# Swapping side chains on a minibinder for a winged helix-turn-helix protein

The target was a winged helix-turn-helix domain-containing protein from Lactobacillaceae.

Target sequence: MIDYKTLKHSENGMPTWDAFLGPMLKIATTKDEWIGRELDEAVVKEINLPEELANLRYASKYHDLVAINRAGWALSDLKLAGLLVSSRRSIYKISDSGKKILNKYGLNITRELVHSHTLSINENFKR

Starting minibinder sequence: MTVDEAVALSNDERIDALVRVARENPPDVAVQFSLRVAYEAAGDPGIPPEDQLKSYDLMHALLDILARGPTAESIIAASERYR

This is the structural model for those sequences.
């Protein structure tokens, strides 16, 4: 169980999207493969938000849970970085690079670290 | 307009579409649409490499905007910066 209070957070106490990067890689290792939405939900559950944050929704007609949405953007950034890989539509697993990053940094995986990794491995983004 | 339709546009037309969506919709709706478009374009090998990189940078700027409370003005400014 991860203490959400130790994560980078907005003024209302909600973890920022990039605060989910480390927890997501950790939780990704607990199964061979994950349905992406279920991975998002599992990560949010693991950080054990208080009820008011867990139930916070955007006001718009989309009615998305804020925490799930933020976790989903962390998943997207990890996928672009190749730290999570997709074997088929909506199915994700941690890559060997993702395991190495998790082993080296633990839960302290920052957006800057992931950004640098993305630039280092993607020929389209080099330079 | 759908995310897939916006991703299929040229970069200039895609940015024009994001600007239009930001003007015509609530900011929290517009930022999520713009984020999805930027993410999909950043990962689309059919899009020119320089446009993929612009979309990747735009996605990160939009995530900052989402966290701080999106406004039409902030979404438009980010979209134009990465045109």
């Amino acid at each position: 169980m991860i203490d959400y209070k130790t994560l980078k957070h907005s003024e209302n106490g909600m973890p920022t999207w990039d605060a989910f990067l480390g927890p997501m890689l950790k939780i990704a290792t607990t199964k061979d493969e994950w349905i992406g939405r279920e991975l998002d939900e599992a990560v949010v559950k693991e950080i054990n938000l208080p009820e008011e944050l867990a139930n916070l929704r955007y006001a718009s007609k989309y009615h998305d849970l804020v925490a799930i949405n933020r976790a989903g953007w962390a998943l997207s950034d990890l996928k672009l970085a190749g730290l999570l890989v997709s074997s088929r539509r909506s199915i994700y697993k941690i890559s060997d690079s993702g395991k190495k990053i998790l082993n080296k940094y633990g839960l302290n995986i920052t957006r800057e670290l992931v950004h640098s990794h993305t630039l280092s491995i993607n020929e389209n983004f080099k330079r | 307009m759908t995310v897939d339709e916006a991703v299929a546009l040229s970069n200039d037309e895609r940015i024009d579409a994001l600007v239009r969506v930001a003007r015509e919709n609530p900011p929290d709706v517009a930022v999520q649409f713009s984020l999805r478009v930027a993410y999909e374009a950043a990962g689309d090998p059919g899009i020119p490499p320089e446009d993929q990189l612009k979309s990747y940078d735009l996605m990160h700027a939009l995530l900052d905007i989402l966290a701080r409370g999106p406004t039409a003005e902030s979404i438009i400014a980010a979209s134009e910066r990465y045109r």

All structures and outcomes here were predicted by computer, and none was measured in the lab.

Design 1. The starting binder served as the first template, the running best on which swaps were made and judged. In p.Arg36Trp + p.Gly43Trp, both on binder helix 3, the original arginine lay against target Trp73 and the glycine grazed target Leu80. The design ranked far worse. It could not be placed reliably on the target, perhaps because two bulky rings overcrowded this face of the helix.

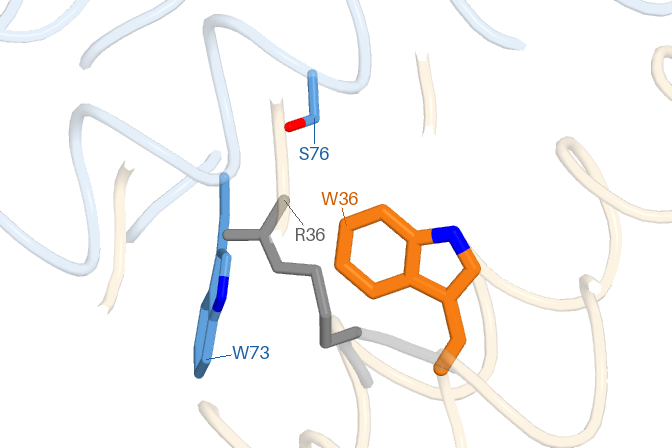
The p.Arg36Trp swap beside target Trp73 and Ser76, with the old side chain in gray, the new one in orange and target residues in blue. Only one of the repeated predictions is pictured each time, with dashes for its possible hydrogen bonds; a bond that most other predictions lack is treated as absent in the text.

Design 2. The pair p.Ala42Trp + p.Pro49Tyr replaced a helix 3 alanine touching target Leu80 and a helix 4 proline touching target Asn124. It was predicted to be very damaging. No dependable complex emerged, which suggested that at least one site lacked room for an aromatic ring.

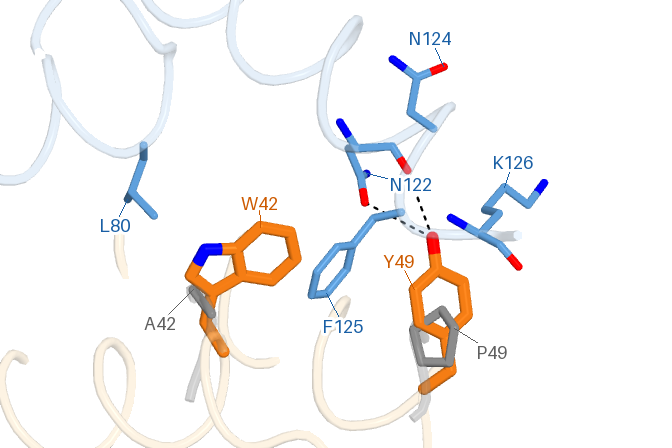
The p.Ala42Trp + p.Pro49Tyr swaps with target Leu80, Asn124 and Phe125.

Design 3. Both swaps in p.Asp28Asn + p.Ala42Arg fell on helix 3, where Asp28 hydrogen-bonded to the backbone of target Ser60 and Ala42 met target Leu80. The result ranked far below the template, with an uncertain binding position. A long, charged arginine may have suited the greasy leucine poorly, though neither swap was tested alone.

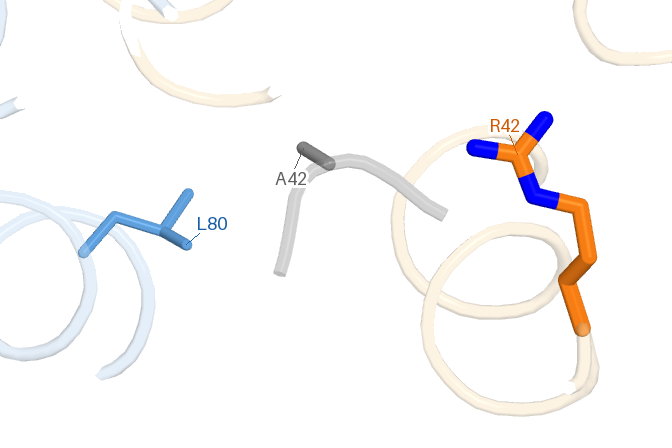
The p.Ala42Arg swap near target Leu80, overlaid on the template's pose.

Design 4. On helix 4, p.His60Arg replaced a histidine that hydrogen-bonded to target Asp77 and leaned on target His115. This single swap was predicted to be very harmful, leaving no convincing complex. Arginine can pair with aspartate, so its length and shape were likelier problems than its charge, although nearby target Arg111 might also have repelled it.

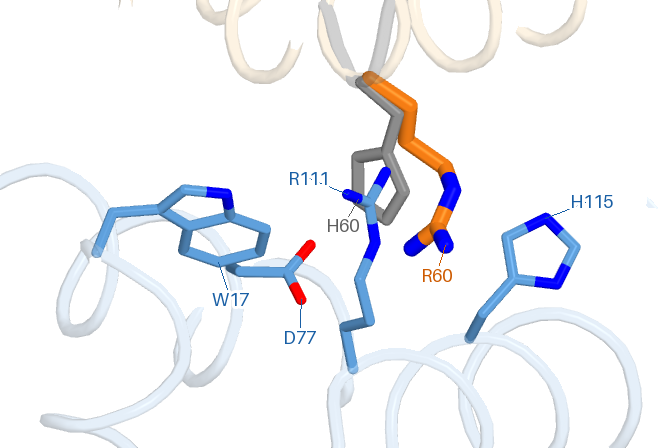
The p.His60Arg swap on the template's pose, among target Trp17, Asp77, Arg111 and His115.

Design 5. A turn further along, p.Asp64Ser changed the binder aspartate that formed a salt bridge with target Arg111. The design ranked much worse. Serine only brushed the arginine, and distant hydrogen bonds to target Ser60 and Asn124 also vanished. The charge pair probably helped hold the whole binder in position, a job a short, neutral side chain could not do.

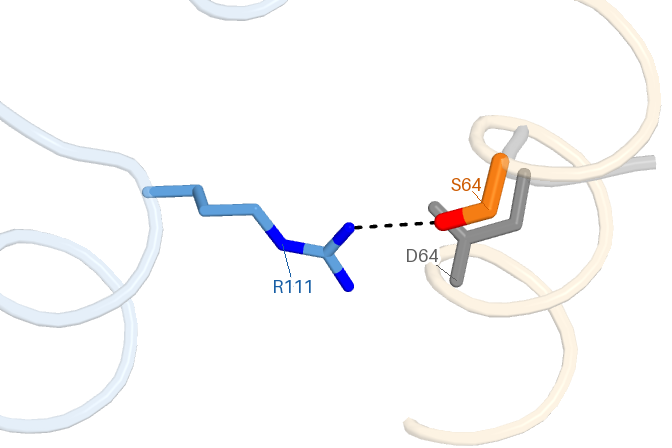
The p.Asp64Ser swap opposite target Arg111.

Design 6. With p.Leu63Ile, a helix 4 leucine nestled against target Trp17 and Trp73 became its isomer. The prediction was of severe damage, and the binder had no well-defined placement. Isoleucine is similarly hydrophobic but branches closer to the backbone, so the fit against these tryptophans seemed to depend on shape.

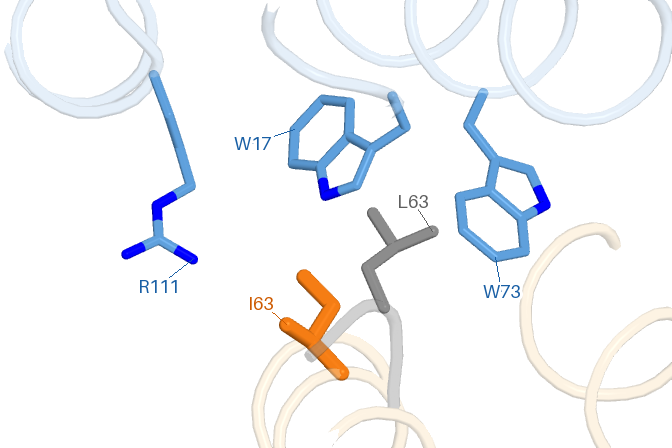
The p.Leu63Ile swap with target Trp17, Trp73 and Arg111.

Design 7. The swap p.Leu35Phe enlarged a helix 3 residue resting on target Trp73. It ranked worse. Phenylalanine kept that contact and reached target Ser76, but the neighbors rearranged: binder Gln32 lost its hydrogen bond to Trp73, and binder Arg36 and Tyr39 came off the ring as binder Leu66 moved onto it. The extra bulk apparently disturbed more than it added.

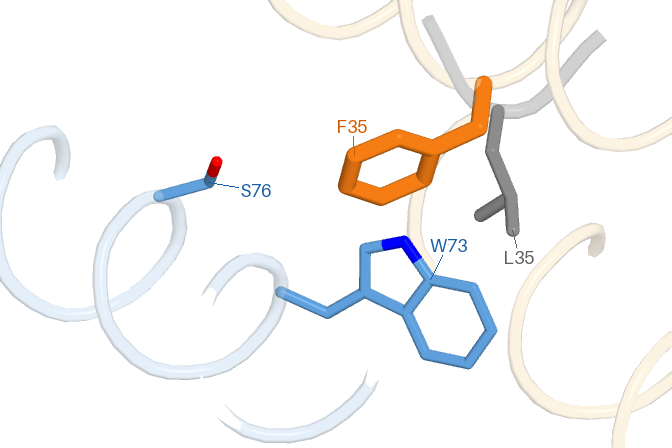
The p.Leu35Phe swap beside target Trp73 and Ser76.

Design 8. Two helix 4 leucines changed in p.Leu63Glu + p.Leu66Met, the first contacting target Trp17 and Trp73, the second target Tyr58. Together the swaps were predicted to be highly damaging, and no trustworthy interface remained. Burying a charge against the tryptophans was a plausible cause, but methionine's share could not be separated.

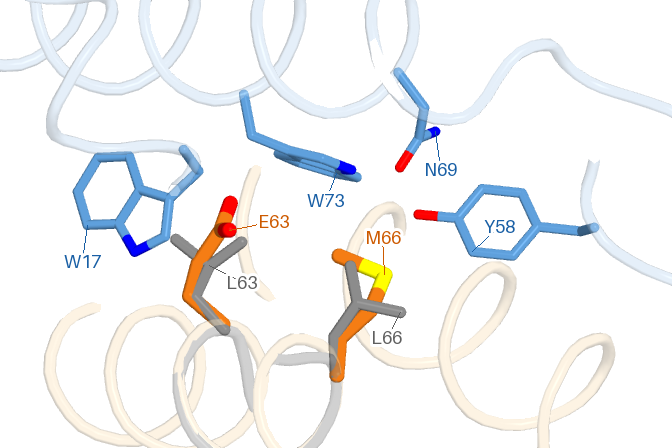
The p.Leu63Glu + p.Leu66Met swaps on the template's pose, with target Trp17, Tyr58 and Trp73.

Design 9. Also on helix 4, p.Pro49Ala + p.Met59Val altered residues touching target Asn124 and Leu80, respectively. This design ranked worse than the template. Alanine still met Asn124, whereas valine made no lasting contact with the target. The lost reach toward Leu80 looked like the simplest explanation, though the proline swap may have contributed.

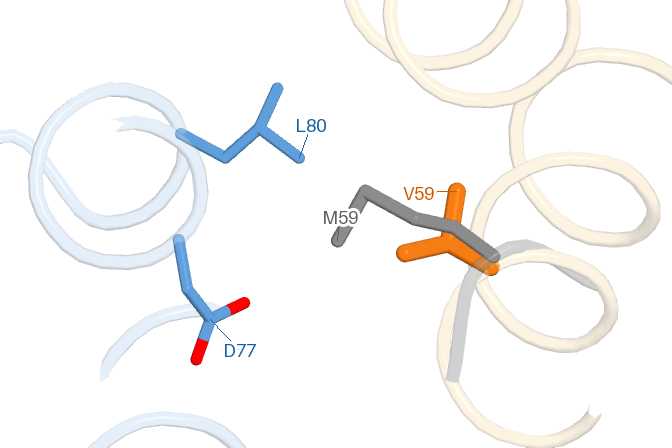
The p.Met59Val swap near target Asp77 and Leu80.

Design 10. In p.Asp28Lys + p.Leu63Lys, lysines replaced the aspartate at target Ser60 and the leucine at target Trp17 and Trp73. The pair was predicted to be very harmful. The binder's position became uncertain, as it had with isoleucine or glutamate at 63, consistent with a need for leucine there, although Lys28 could also have mattered.

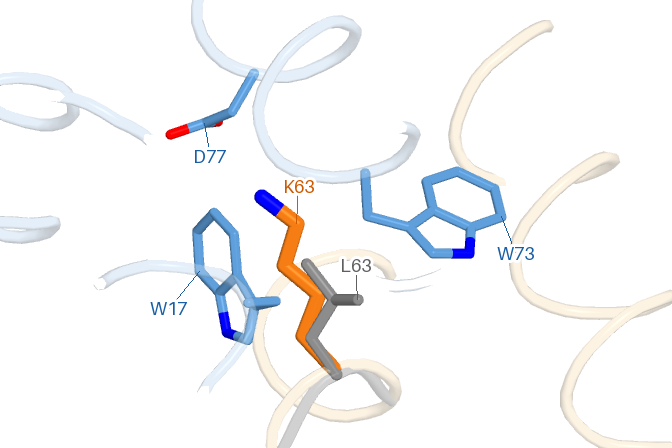
The p.Leu63Lys swap on the template's pose, beside target Trp17, Trp73 and Asp77.

Design 11. Back on helix 3, p.Asp28His + p.Leu35Ala changed the partners of target Ser60 and Trp73, respectively. The design ranked far worse. Histidine hydrogen-bonded to Ser60 and alanine still touched Trp73, but binder Tyr39 lost contact with that tryptophan. Thinner packing around the ring may have hurt, yet these modest changes did not fully explain so large a drop.

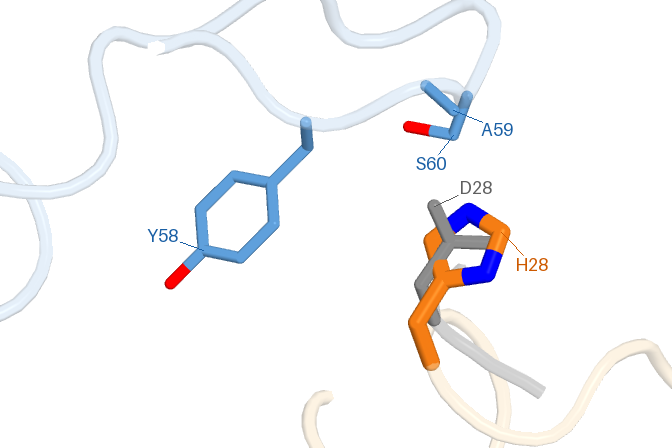
The p.Asp28His swap with target Tyr58, Ala59 and Ser60.

Design 12. The swap p.Pro26Glu changed a proline in the loop before binder helix 3 that had no consistent contact with the target. It ranked far better, and this design became the template. Glutamate lay against target Ser60 and hydrogen-bonded to the backbone of target Lys61. Binder Gln32 gained contact with target Tyr62, while binder Asp28 gave up its bond to the Ser60 backbone. A longer side chain able to accept hydrogen bonds probably offered a better hold on this target loop.

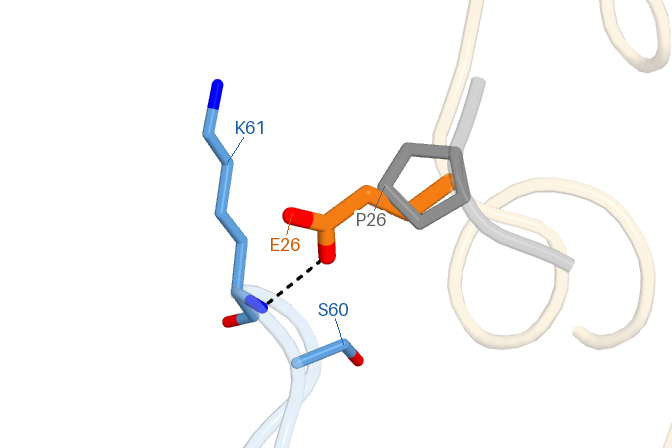
The p.Pro26Glu swap beside target Ser60 and Lys61.

Design 13. With Glu26 carried forward, p.Leu53Asp + p.Asp57Trp altered helix 4. In the new template, Leu53 rested on target Phe125 and Arg127, and Asp57 formed a salt bridge with that arginine. The combination was predicted to be strongly damaging. Asp53 took over the salt bridge and Trp57 met target His115 and Arg127, but the binder shifted, losing Glu26's hydrogen bond and other contacts at target Ser60 and Tyr62. The local gains seemed to come at the expense of the distant loop.

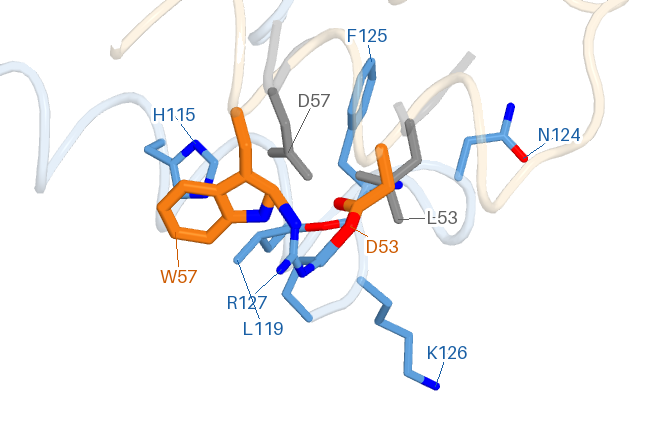
The p.Leu53Asp + p.Asp57Trp swaps with target His115, Phe125 and Arg127.

Design 14. In p.His60Asn, a small amide replaced the histidine, which in this template touched target Trp17 and hydrogen-bonded to target Asp77. The swap was predicted to be harmful. Asparagine kept neither contact and only skimmed target Arg111 and His115. Elsewhere, binder Met59 reached target Trp73 and binder Ala42 left target Leu80. Asparagine was probably too short to stand in for the ring.

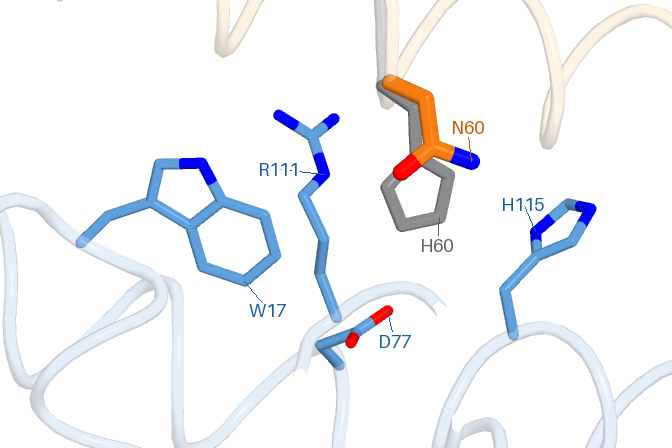
The p.His60Asn swap among target Trp17, Asp77, Arg111 and His115.

Design 15. The same histidine, beside target Trp17 and Asp77, became an acid in p.His60Glu. This design ranked much worse and yielded no credible binding arrangement. Repulsion from Asp77 was a likely factor. Since positive, neutral and negative replacements had all lost ground, the site appeared to favor histidine's combination of ring shape and hydrogen bonding.

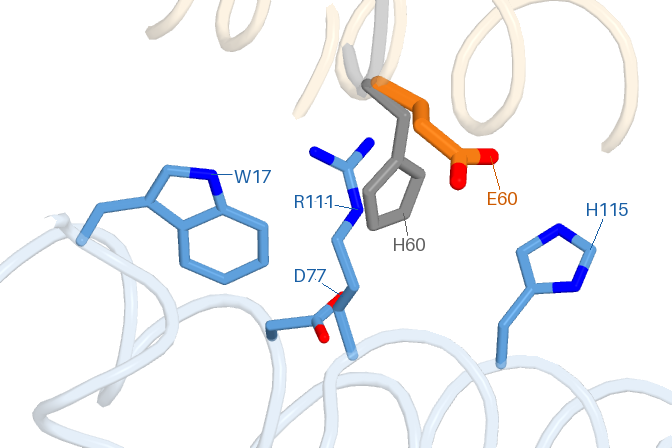
The p.His60Glu swap on the template's pose, with target Trp17, Asp77, Arg111 and His115.

Design 16. The pair p.Val19Ala + p.Asp28Tyr changed a helix 2 valine with no regular target contact and the helix 3 aspartate touching target Ser60. It was predicted to be tolerated, ranking about level with the template, and was not kept. Ala19 stayed out of the interface, while Tyr28 met target Tyr58 and Ser60 and hydrogen-bonded to the target's own Asp64. Two losses may have offset these gains: binder Gln32 left target Tyr62, and binder Leu53 left target Arg127.

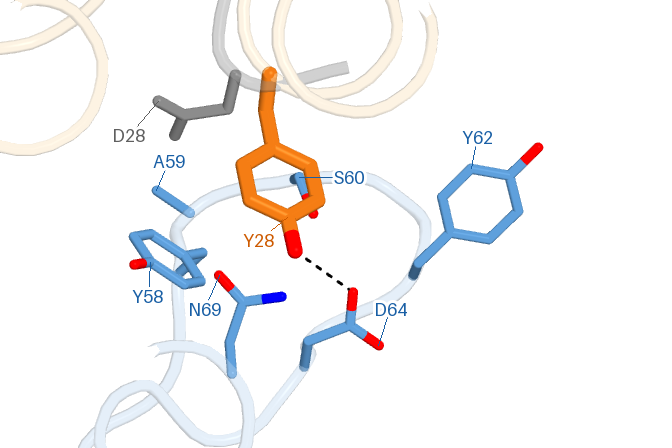
The p.Asp28Tyr swap with target Tyr58, Ser60, Tyr62 and Asp64.

Design 17. On helix 4, p.Gln52Arg replaced a glutamine lying against target Phe125. The swap was predicted to be harmless but offered no clear gain, so the template stayed. Arginine made the same contact, presumably because either side chain could lay its carbon stem against the ring.

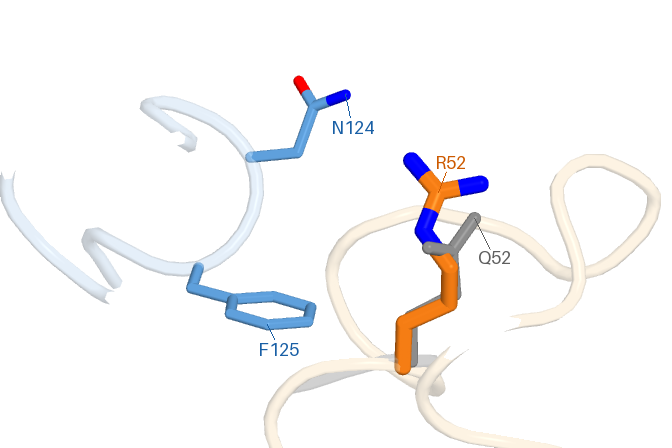
The p.Gln52Arg swap beside target Asn124 and Phe125.

Design 18. With p.Tyr39Asn + p.Met59Val, two binder residues shrank: Tyr39 on helix 3, which spanned target Trp73, Ser76 and Leu80, and Met59 on helix 4, which also touched Leu80. The design ranked far worse, and its interface could not be modelled with confidence. Stripping hydrophobic cover from both helices probably left this target patch poorly matched.

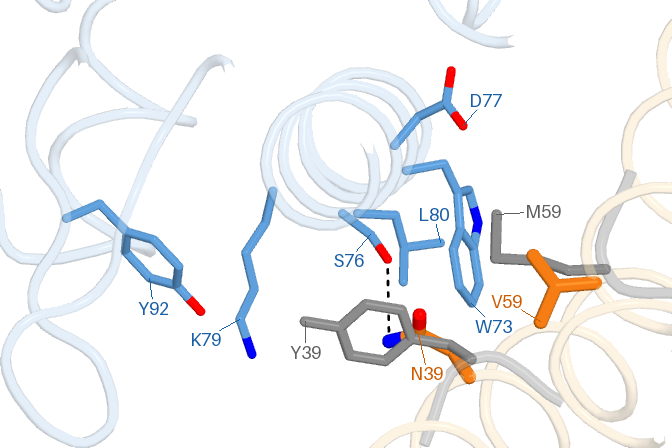
The p.Tyr39Asn + p.Met59Val swaps with target Trp73, Ser76, Asp77 and Leu80.

Design 19. Both swaps in p.Met59Phe + p.Ala67Asp sat on helix 4, where the methionine touched target Leu80 and the alanine had no stable partner. The pair was predicted to be advantageous and was kept. Phe59 spread across target Trp73, Asp77 and Leu80, although binder Ala42 lost touch with Leu80. Asp67 met target Thr16, hydrogen-bonded to the backbone of target Trp17 and formed a salt bridge with target Arg70, while coming close to the like charge of target Asp18. Broader packing, the new polar contacts or both could have produced the gain.

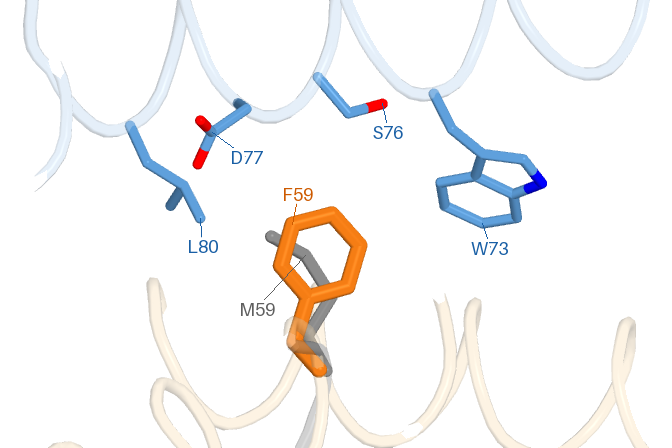
The p.Met59Phe swap with target Trp73, Ser76, Asp77 and Leu80.

The best design overall was design 19, carrying p.Pro26Glu + p.Met59Phe + p.Ala67Asp. It ranked far better than the starting binder, and its interface was predicted with confidence.

Final sequence: MTVDEAVALSNDERIDALVRVARENEPDVAVQFSLRVAYEAAGDPGIPPEDQLKSYDLFHALLDILDRGPTAESIIAASERYR

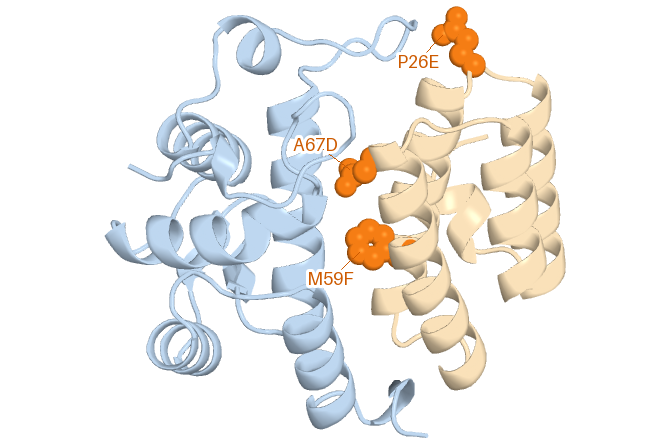
The final complex, with the target in pale blue, the binder in pale orange and the side chains from p.Pro26Glu + p.Met59Phe + p.Ala67Asp as orange spheres.

For this target, the predictions favored a closely fitted hydrophobic center: binder Leu35, Tyr39, Leu63 and a large nonpolar residue at 59, together covering target Trp17, Trp73 and Leu80. Around it, they favored binder His60 facing target Asp77, binder Asp64 pairing with target Arg111, and binder Glu26 reaching the target loop at Ser60 and Lys61. Binder Asp67, opposite target Arg70, was favored in combination with Phe59. Binder Gln32 and Tyr56 supplied further hydrogen bonds and packing but were never varied, while positions 28 and 52 showed some latitude.

The predictions argued against replacing binder His60 or Leu63, removing the charge at 64, or resizing Leu35. On the less direct evidence of paired swaps, they also discouraged shrinking 39 and 59, putting large rings at 36, 42, 43 or 49, and reworking 53 and 57 in a way that shifted the binder. New contacts tended to pay off only when the existing fit largely survived.